# Designing a nanobody against Campylobacter GrpE

The starting nanobody lies across strands of Campylobacter GrpE and reaches onto a neighbouring helix.

Target sequence: MSEDTNKNENVDNIPDNFDDNVSFTKLNEDVKDELALAKESLMRATADFENIKKRLEREKGEAVKFANESFARDLLPVIDALEIASNLQSGDDEIANKIKDGINLTIEQFKKCFEKYGIKEIRTDAEFNPEFHNAINYIESDEVESGKIAAVYQKGYLYNDRVLRPSMVVIAK

Starting nanobody: QVQLQESGGGLVQPGGSLRLSCAASGSILFILALGWYRQPPGKQREWVATIINNGKILYADSVKGRFAISRDNAKNTVYLQMNDLKPEDTAVYYCNAVSEDGESWGQGTQVTVSS

Numbering is sequential along each chain and follows no antibody scheme. Binder Ala33, Thr50, Ile52 and Val98 surround target Tyr153, binder Asn53 rests on the helix at target Ile84, and the framework meets target Asn137 and Ile139. All structures and outcomes here are computed predictions, and none has been measured.

## 1. Rearranging side chains around the centre

What happens on mutating binder leucine 32 to isoleucine, alanine 33 to tyrosine, threonine 50 to glycine and asparagine 54 to tyrosine? Leu32 touches target Gln154 and Met168, Ala33 and Thr50 touch target Tyr153, and Asn54 grazes target Asn87.

Result: The modelled interface deteriorates sharply, and the starting design remains the current lead. No reliable pose emerges, though tyrosine may be too large for position 33.

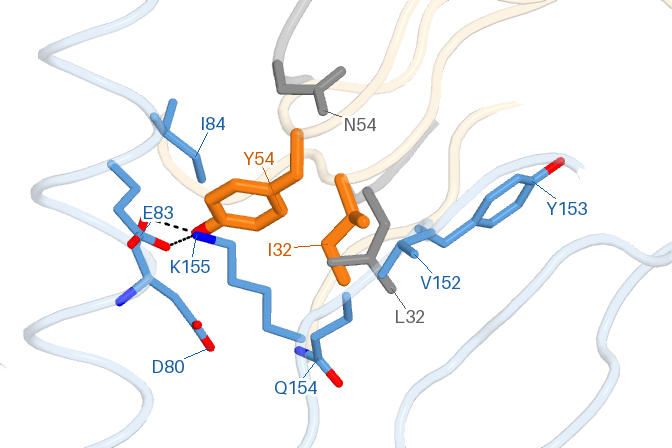
Binder leucine 32 to isoleucine and asparagine 54 to tyrosine near target Ile84 and Tyr153, with old side chains gray, new ones orange and target residues blue. The close-ups each come from a single predicted structure, whose polar contacts are dashed; only those that persist from model to model count as bonds in the text.

## 2. Modest changes in shape

How about binder alanine 33 to valine, leucine 58 to threonine and serine 99 to asparagine? The old residues meet target Tyr153, Ala151 and, faintly, Met168, respectively.

Result: There is a large deterioration in the modelled interface. The binder cannot be placed with confidence, so crowding by the branched Val33 is only a possibility.

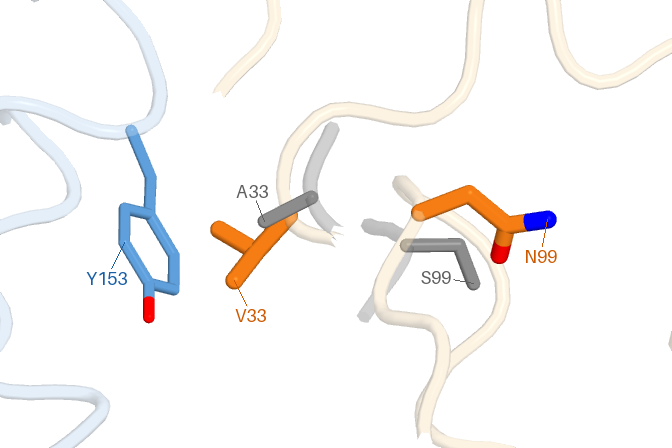
Binder alanine 33 to valine and serine 99 to asparagine, overlaid on the earlier pose with target Tyr153.

## 3. Three light contacts

What follows from binder asparagine 54 to isoleucine, tyrosine 59 to isoleucine and serine 99 to alanine? The originals only brush target Asn87, Glu140 and Met168, respectively.

Result: The modelled interface deteriorates. Binder Ile54 skims target Asn87 and Val152, while the other two lose contact. The added hydrophobic surface probably finds little to cover.

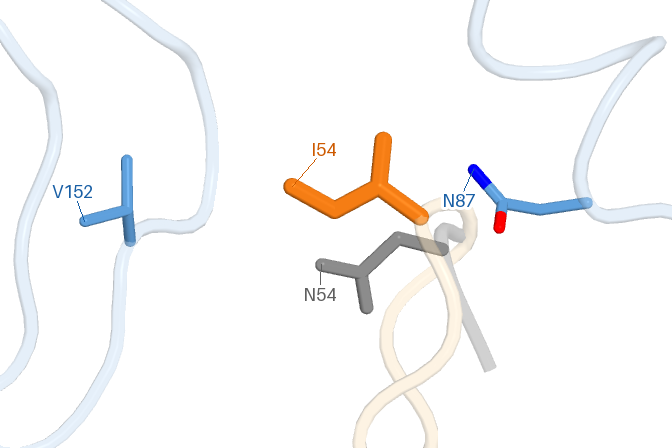
Binder asparagine 54 to isoleucine beside target Asn87 and Val152.

## 4. Smaller side chains and altered charges

Consider binder leucine 29 to alanine, leucine 32 to threonine, asparagine 53 to aspartate and glutamate 100 to serine. Leu29 has no stable partner, Leu32 meets target Gln154 and Met168, and Asn53 meets target Ile84. Glu100 hydrogen-bonds to target Gln154 and pairs with Arg165, but lies near the negative Asp80. Which way does the balance tip?

Result: The modelled interface improves, and all four mutations enter the current lead. Binder Thr32 touches target Ile84 and hydrogen-bonds to the Tyr153 backbone. Binder Asp53 keeps target Ile84, and Ala29 grazes the helix. Binder Ser100 and Phe30 settle against target Pro77, with Phe30 also reaching Ala81. New packing and less repulsion may outweigh the lost salt bridges, but no mutation is tested alone.

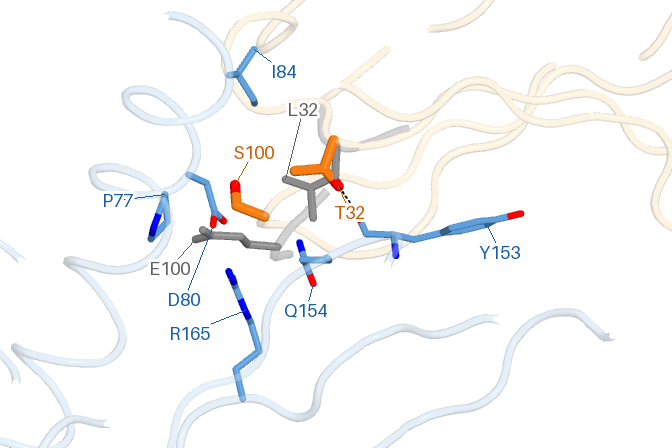
Binder glutamate 100 to serine and leucine 32 to threonine near target Pro77, Asp80, Ile84 and Tyr153, with the old binder overlaid on the new pose.

## 5. Two positive charges

How does the lead respond to phenylalanine 30 to tyrosine, threonine 32 to arginine, leucine 58 to lysine and serine 99 to alanine? Phe30 and Thr32 hold the contacts just described, Leu58 skims the strands around target Ile139, and the Ser99 backbone hydrogen-bonds to target Gln154.

Result: The modelled interface deteriorates greatly, leaving no dependable pose. Long, charged side chains may be costly to bury against these largely nonpolar patches.

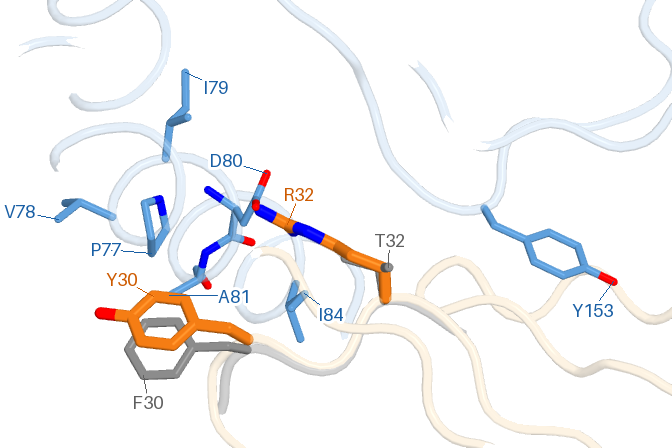
Binder threonine 32 to arginine and phenylalanine 30 to tyrosine, overlaid on the earlier pose near target Pro77, Ala81, Ile84 and Tyr153.

## 6. A glycine and two tyrosines

What about binder threonine 32 to glycine, alanine 33 to tyrosine and glutamate 103 to tyrosine? Thr32 links target Ile84 and Tyr153, Ala33 rests on that same tyrosine, and Glu103 just reaches target Met168.

Result: A steep deterioration of the modelled interface follows, with no trustworthy placement. Glycine removes the threonine side chain, and binder Tyr33 may again lack room.

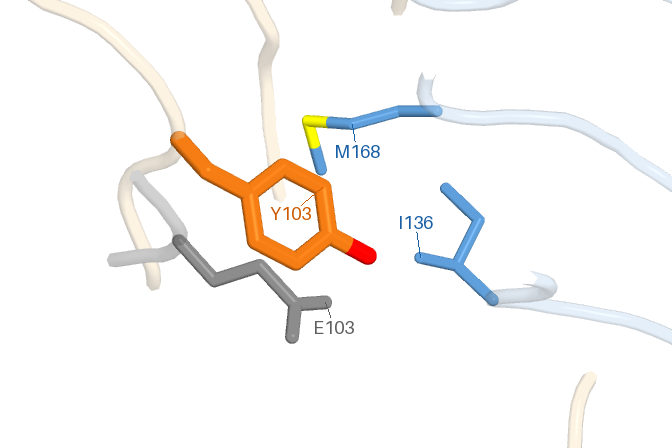
Binder glutamate 103 to tyrosine near target Ile136 and Met168.

## 7. More aromatic rings

Take binder phenylalanine 30 to tyrosine, alanine 33 to phenylalanine, threonine 50 to valine and asparagine 54 to tyrosine. Phe30 covers target Pro77 and Ala81, and Asn54 grazes target Asn87. Ala33 and Thr50 touch target Tyr153, the threonine with a hydrogen bond. What would you expect?

Result: The modelled interface deteriorates severely, and the pose is uncertain. Valine cannot supply the hydrogen bond and position 33 grows again, either of which could contribute.

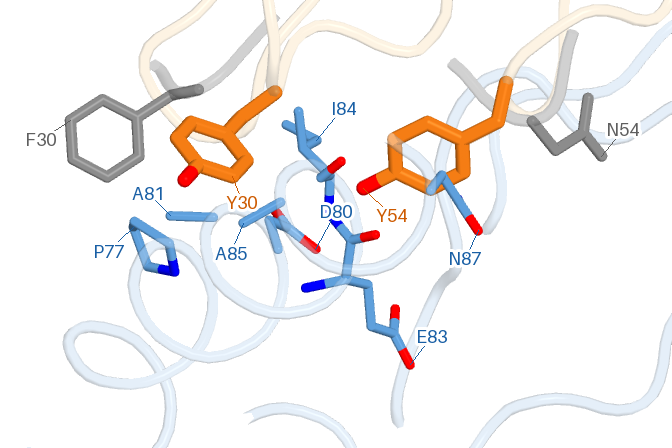
Binder phenylalanine 30 to tyrosine and asparagine 54 to tyrosine, overlaid on the earlier pose near target Pro77, Ala81, Ile84 and Asn87.

## 8. An indole and two amides

What comes of binder threonine 32 to tryptophan, threonine 50 to glutamine and aspartate 53 to asparagine? Both threonines hydrogen-bond to target Tyr153, while Thr32 and Asp53 touch target Ile84.

Result: The modelled interface improves, making this design the current lead. The pose shifts, and binder Trp32 spans target Ile136, Tyr153, Gln154 and Met168. Binder Gln50 and Asn53 preserve their predecessors' contacts, Leu58 settles on target Ile139, and Lys64 pairs with target Glu143. The broad indole plausibly suits this surface, although the three mutations share the credit.

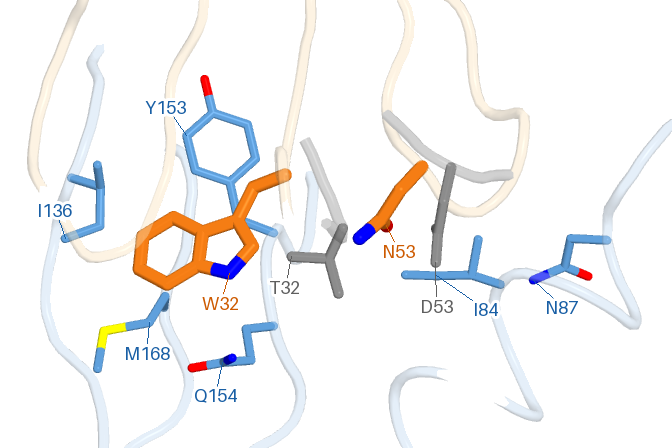
Binder threonine 32 to tryptophan and aspartate 53 to asparagine among target Ile84, Ile136, Tyr153 and Met168.

## 9. Swapping polar and nonpolar

Where do binder glutamine 50 to leucine, asparagine 53 to methionine and leucine 58 to glutamate take us? The old residues engage target Tyr153, Ile84 and Ile139, respectively.

Result: The modelled interface deteriorates heavily, and no clear pose survives. Possible causes include the missing hydrogen-bonding group at 50 and a charge facing target Ile139.

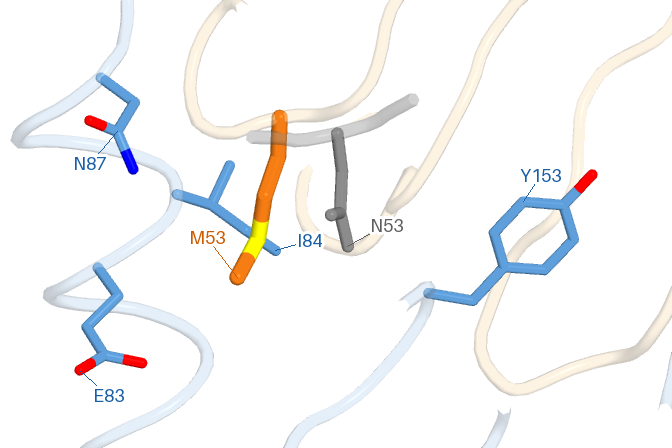
Binder asparagine 53 to methionine near target Glu83, Ile84 and Asn87.

## 10. Beside the helix and the central tyrosine

How do binder alanine 29 to lysine, alanine 33 to glycine and asparagine 53 to leucine fare? Ala29 grazes target Ile84, Asn53 rests against it, and Ala33 meets target Tyr153.

Result: Here the modelled interface deteriorates greatly. Binder Leu53 retains target Ile84, but Lys29 finds no partner, Gly33 scarcely reaches target Tyr153, and Phe30 leaves target Ala81. Alanine's methyl group may fill a space that glycine leaves empty.

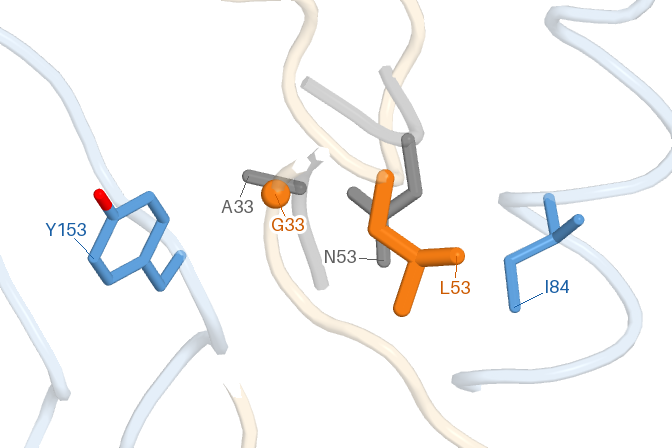
Binder asparagine 53 to leucine and alanine 33 to glycine with target Ile84 and Tyr153.

## 11. Four nonpolar positions

What happens with binder alanine 29 to valine, phenylalanine 30 to glutamine, isoleucine 52 to arginine and leucine 58 to phenylalanine? In order, the originals touch target Ile84 (lightly), Ala81, Tyr153 and Ile139.

Result: The modelled interface deteriorates sharply, with no reliable structure to inspect. Polar groups at 30 and 52 may disrupt hydrophobic packing.

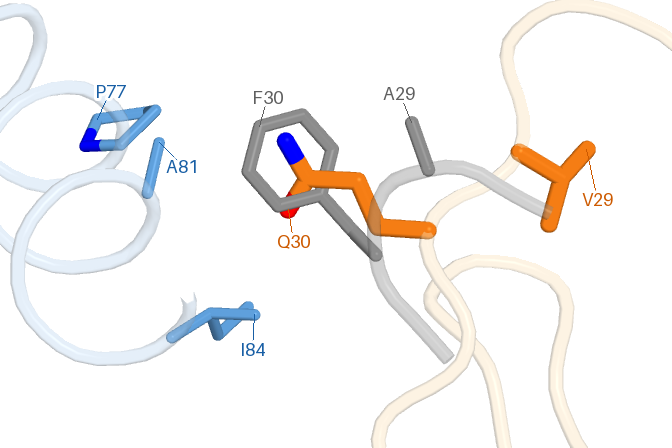
Binder phenylalanine 30 to glutamine and alanine 29 to valine, overlaid on the earlier pose near target Pro77, Ala81 and Ile84.

## 12. Two leucines and a glutamine

What about binder alanine 29 to leucine, isoleucine 31 to leucine and glutamate 103 to glutamine? Ala29 brushes target Ile84, and the others have no lasting contact.

Result: The modelled interface improves, and the current lead takes all three mutations. Binder Leu29, idle in the starting design, now lies against target Ile84 and Leu88, perhaps because the pose has shifted. Binder Leu31 stays unengaged and Gln103 grazes target Ile136 and Asn137. Hydrophobic packing at 29 is a plausible contributor, though it is not isolated.

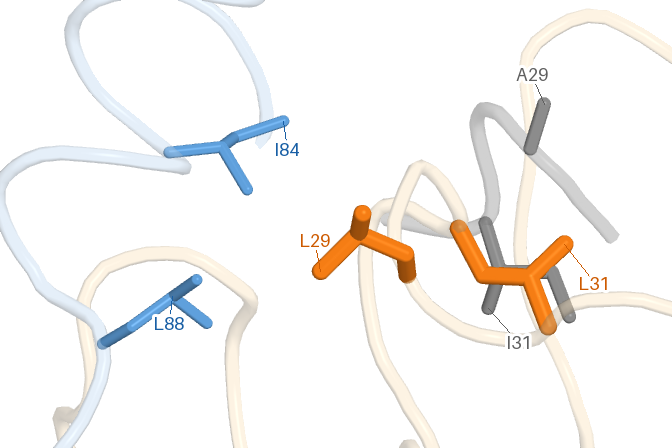
Binder alanine 29 to leucine and isoleucine 31 to leucine near target Ile84 and Leu88, with the old binder overlaid on the new pose.

## 13. An arginine and two valines

Binder Gln50 hydrogen-bonds to target Tyr153, while Asn53 and Leu58 touch target Ile84 and Ile139. What follows from glutamine 50 to arginine, asparagine 53 to valine and leucine 58 to valine?

Result: The modelled interface suffers a large deterioration, and the placement is unresolved. Binder Arg50 may fit poorly, and Val58 may fall short of its partner.

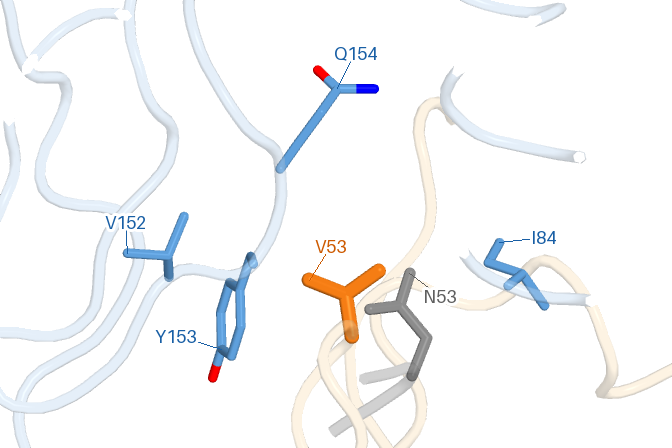
Binder asparagine 53 to valine, overlaid on the earlier pose near target Ile84 and Tyr153.

## 14. Mutations in all three loops

How do binder leucine 29 to serine, glutamine 50 to threonine, valine 98 to phenylalanine and glutamine 103 to glutamate add up? Leu29 covers target Ile84 and Leu88, Gln50 and Val98 flank target Tyr153, and Gln103 skims target Ile136 and Asn137.

Result: On balance, the modelled interface deteriorates. Binder Phe98 adds contacts with target Ile136 and Asn137, but Ser29 and Glu103 disengage, and Thr50 touches target Tyr153 without a hydrogen bond. The losses apparently outweigh the gain.

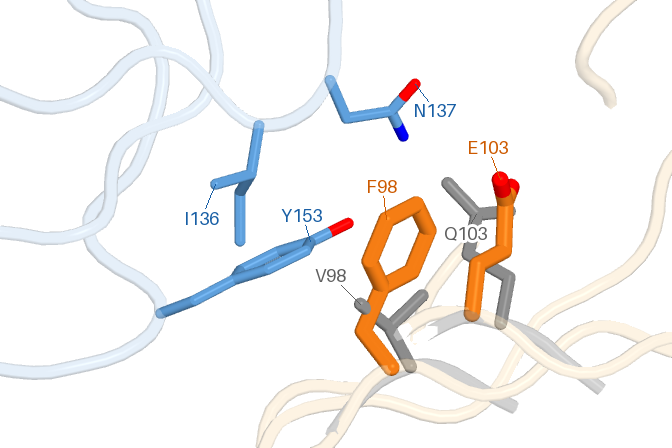
Binder valine 98 to phenylalanine and glutamine 103 to glutamate near target Ile136, Asn137 and Tyr153.

## 15. Exchanging two aromatics

What is the effect of binder phenylalanine 30 to arginine, tryptophan 32 to isoleucine and glutamine 103 to glutamate? Phe30 rests on target Ala81 and Ile84, Trp32 spans target Ile136, Tyr153, Gln154 and Met168, and Gln103 grazes target Ile136 and Asn137.

Result: The modelled interface deteriorates greatly. Binder Arg30 and Glu103 hold no stable contact, Ile32 misses target Ile136, and Leu29 loses target Ile84. Reduced coverage of both helix and strands is the likely reason.

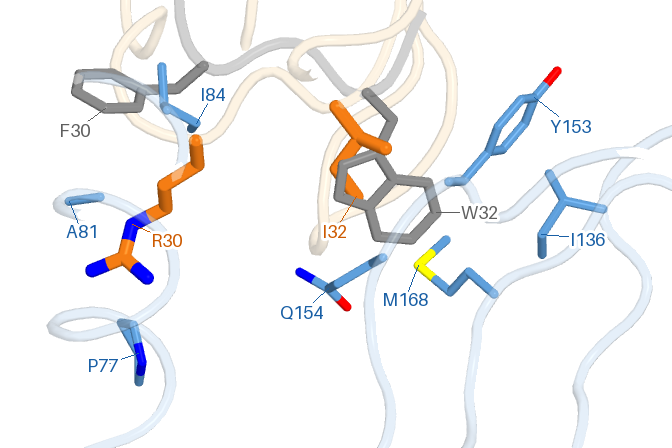
Binder tryptophan 32 to isoleucine and phenylalanine 30 to arginine near target Ala81, Ile84, Ile136 and Tyr153.

## What this target wants

Design 12 is the overall best, with a confidently predicted interface far better than the starting one. Its net mutations are isoleucine 31 to leucine, leucine 32 to tryptophan, threonine 50 to glutamine, glutamate 100 to serine and glutamate 103 to glutamine.

Final nanobody: QVQLQESGGGLVQPGGSLRLSCAASGSILFLWALGWYRQPPGKQREWVAQIINNGKILYADSVKGRFAISRDNAKNTVYLQMNDLKPEDTAVYYCNAVSSDGQSWGQGTQVTVSS

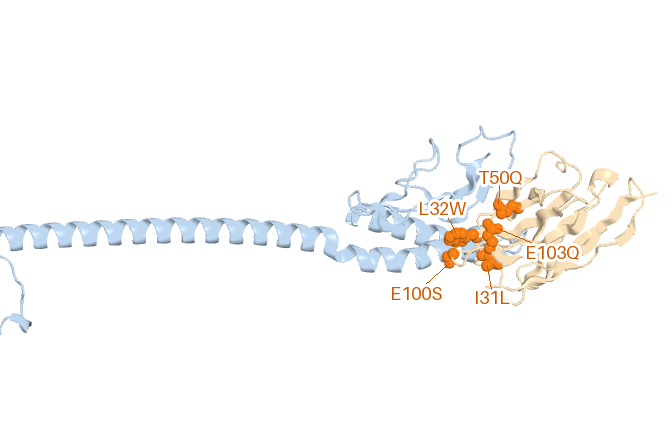
The final complex, with the target pale blue, the binder pale orange and side chains that differ from the start as orange spheres.

The predictions favor enclosing target Tyr153 with a broad aromatic at binder position 32, alanine at 33, a neutral hydrogen-bonding side chain at 50, and hydrophobic Ile52 and Val98. Around target Ala81, Ile84 and Leu88, they favor nonpolar binder Leu29 and Phe30, with Asn53 alongside. Binder Trp47 and Leu58 cover target Ile139, while binder Tyr37, Lys56 and Lys64 supply polar links.

Because mutations always come in groups, the cautions are inferences. The predictions argue against enlarging or removing the methyl group at binder position 33, placing charges at 30, 32, 50, 52 or 58, and giving up packing on the helix for extra contact elsewhere.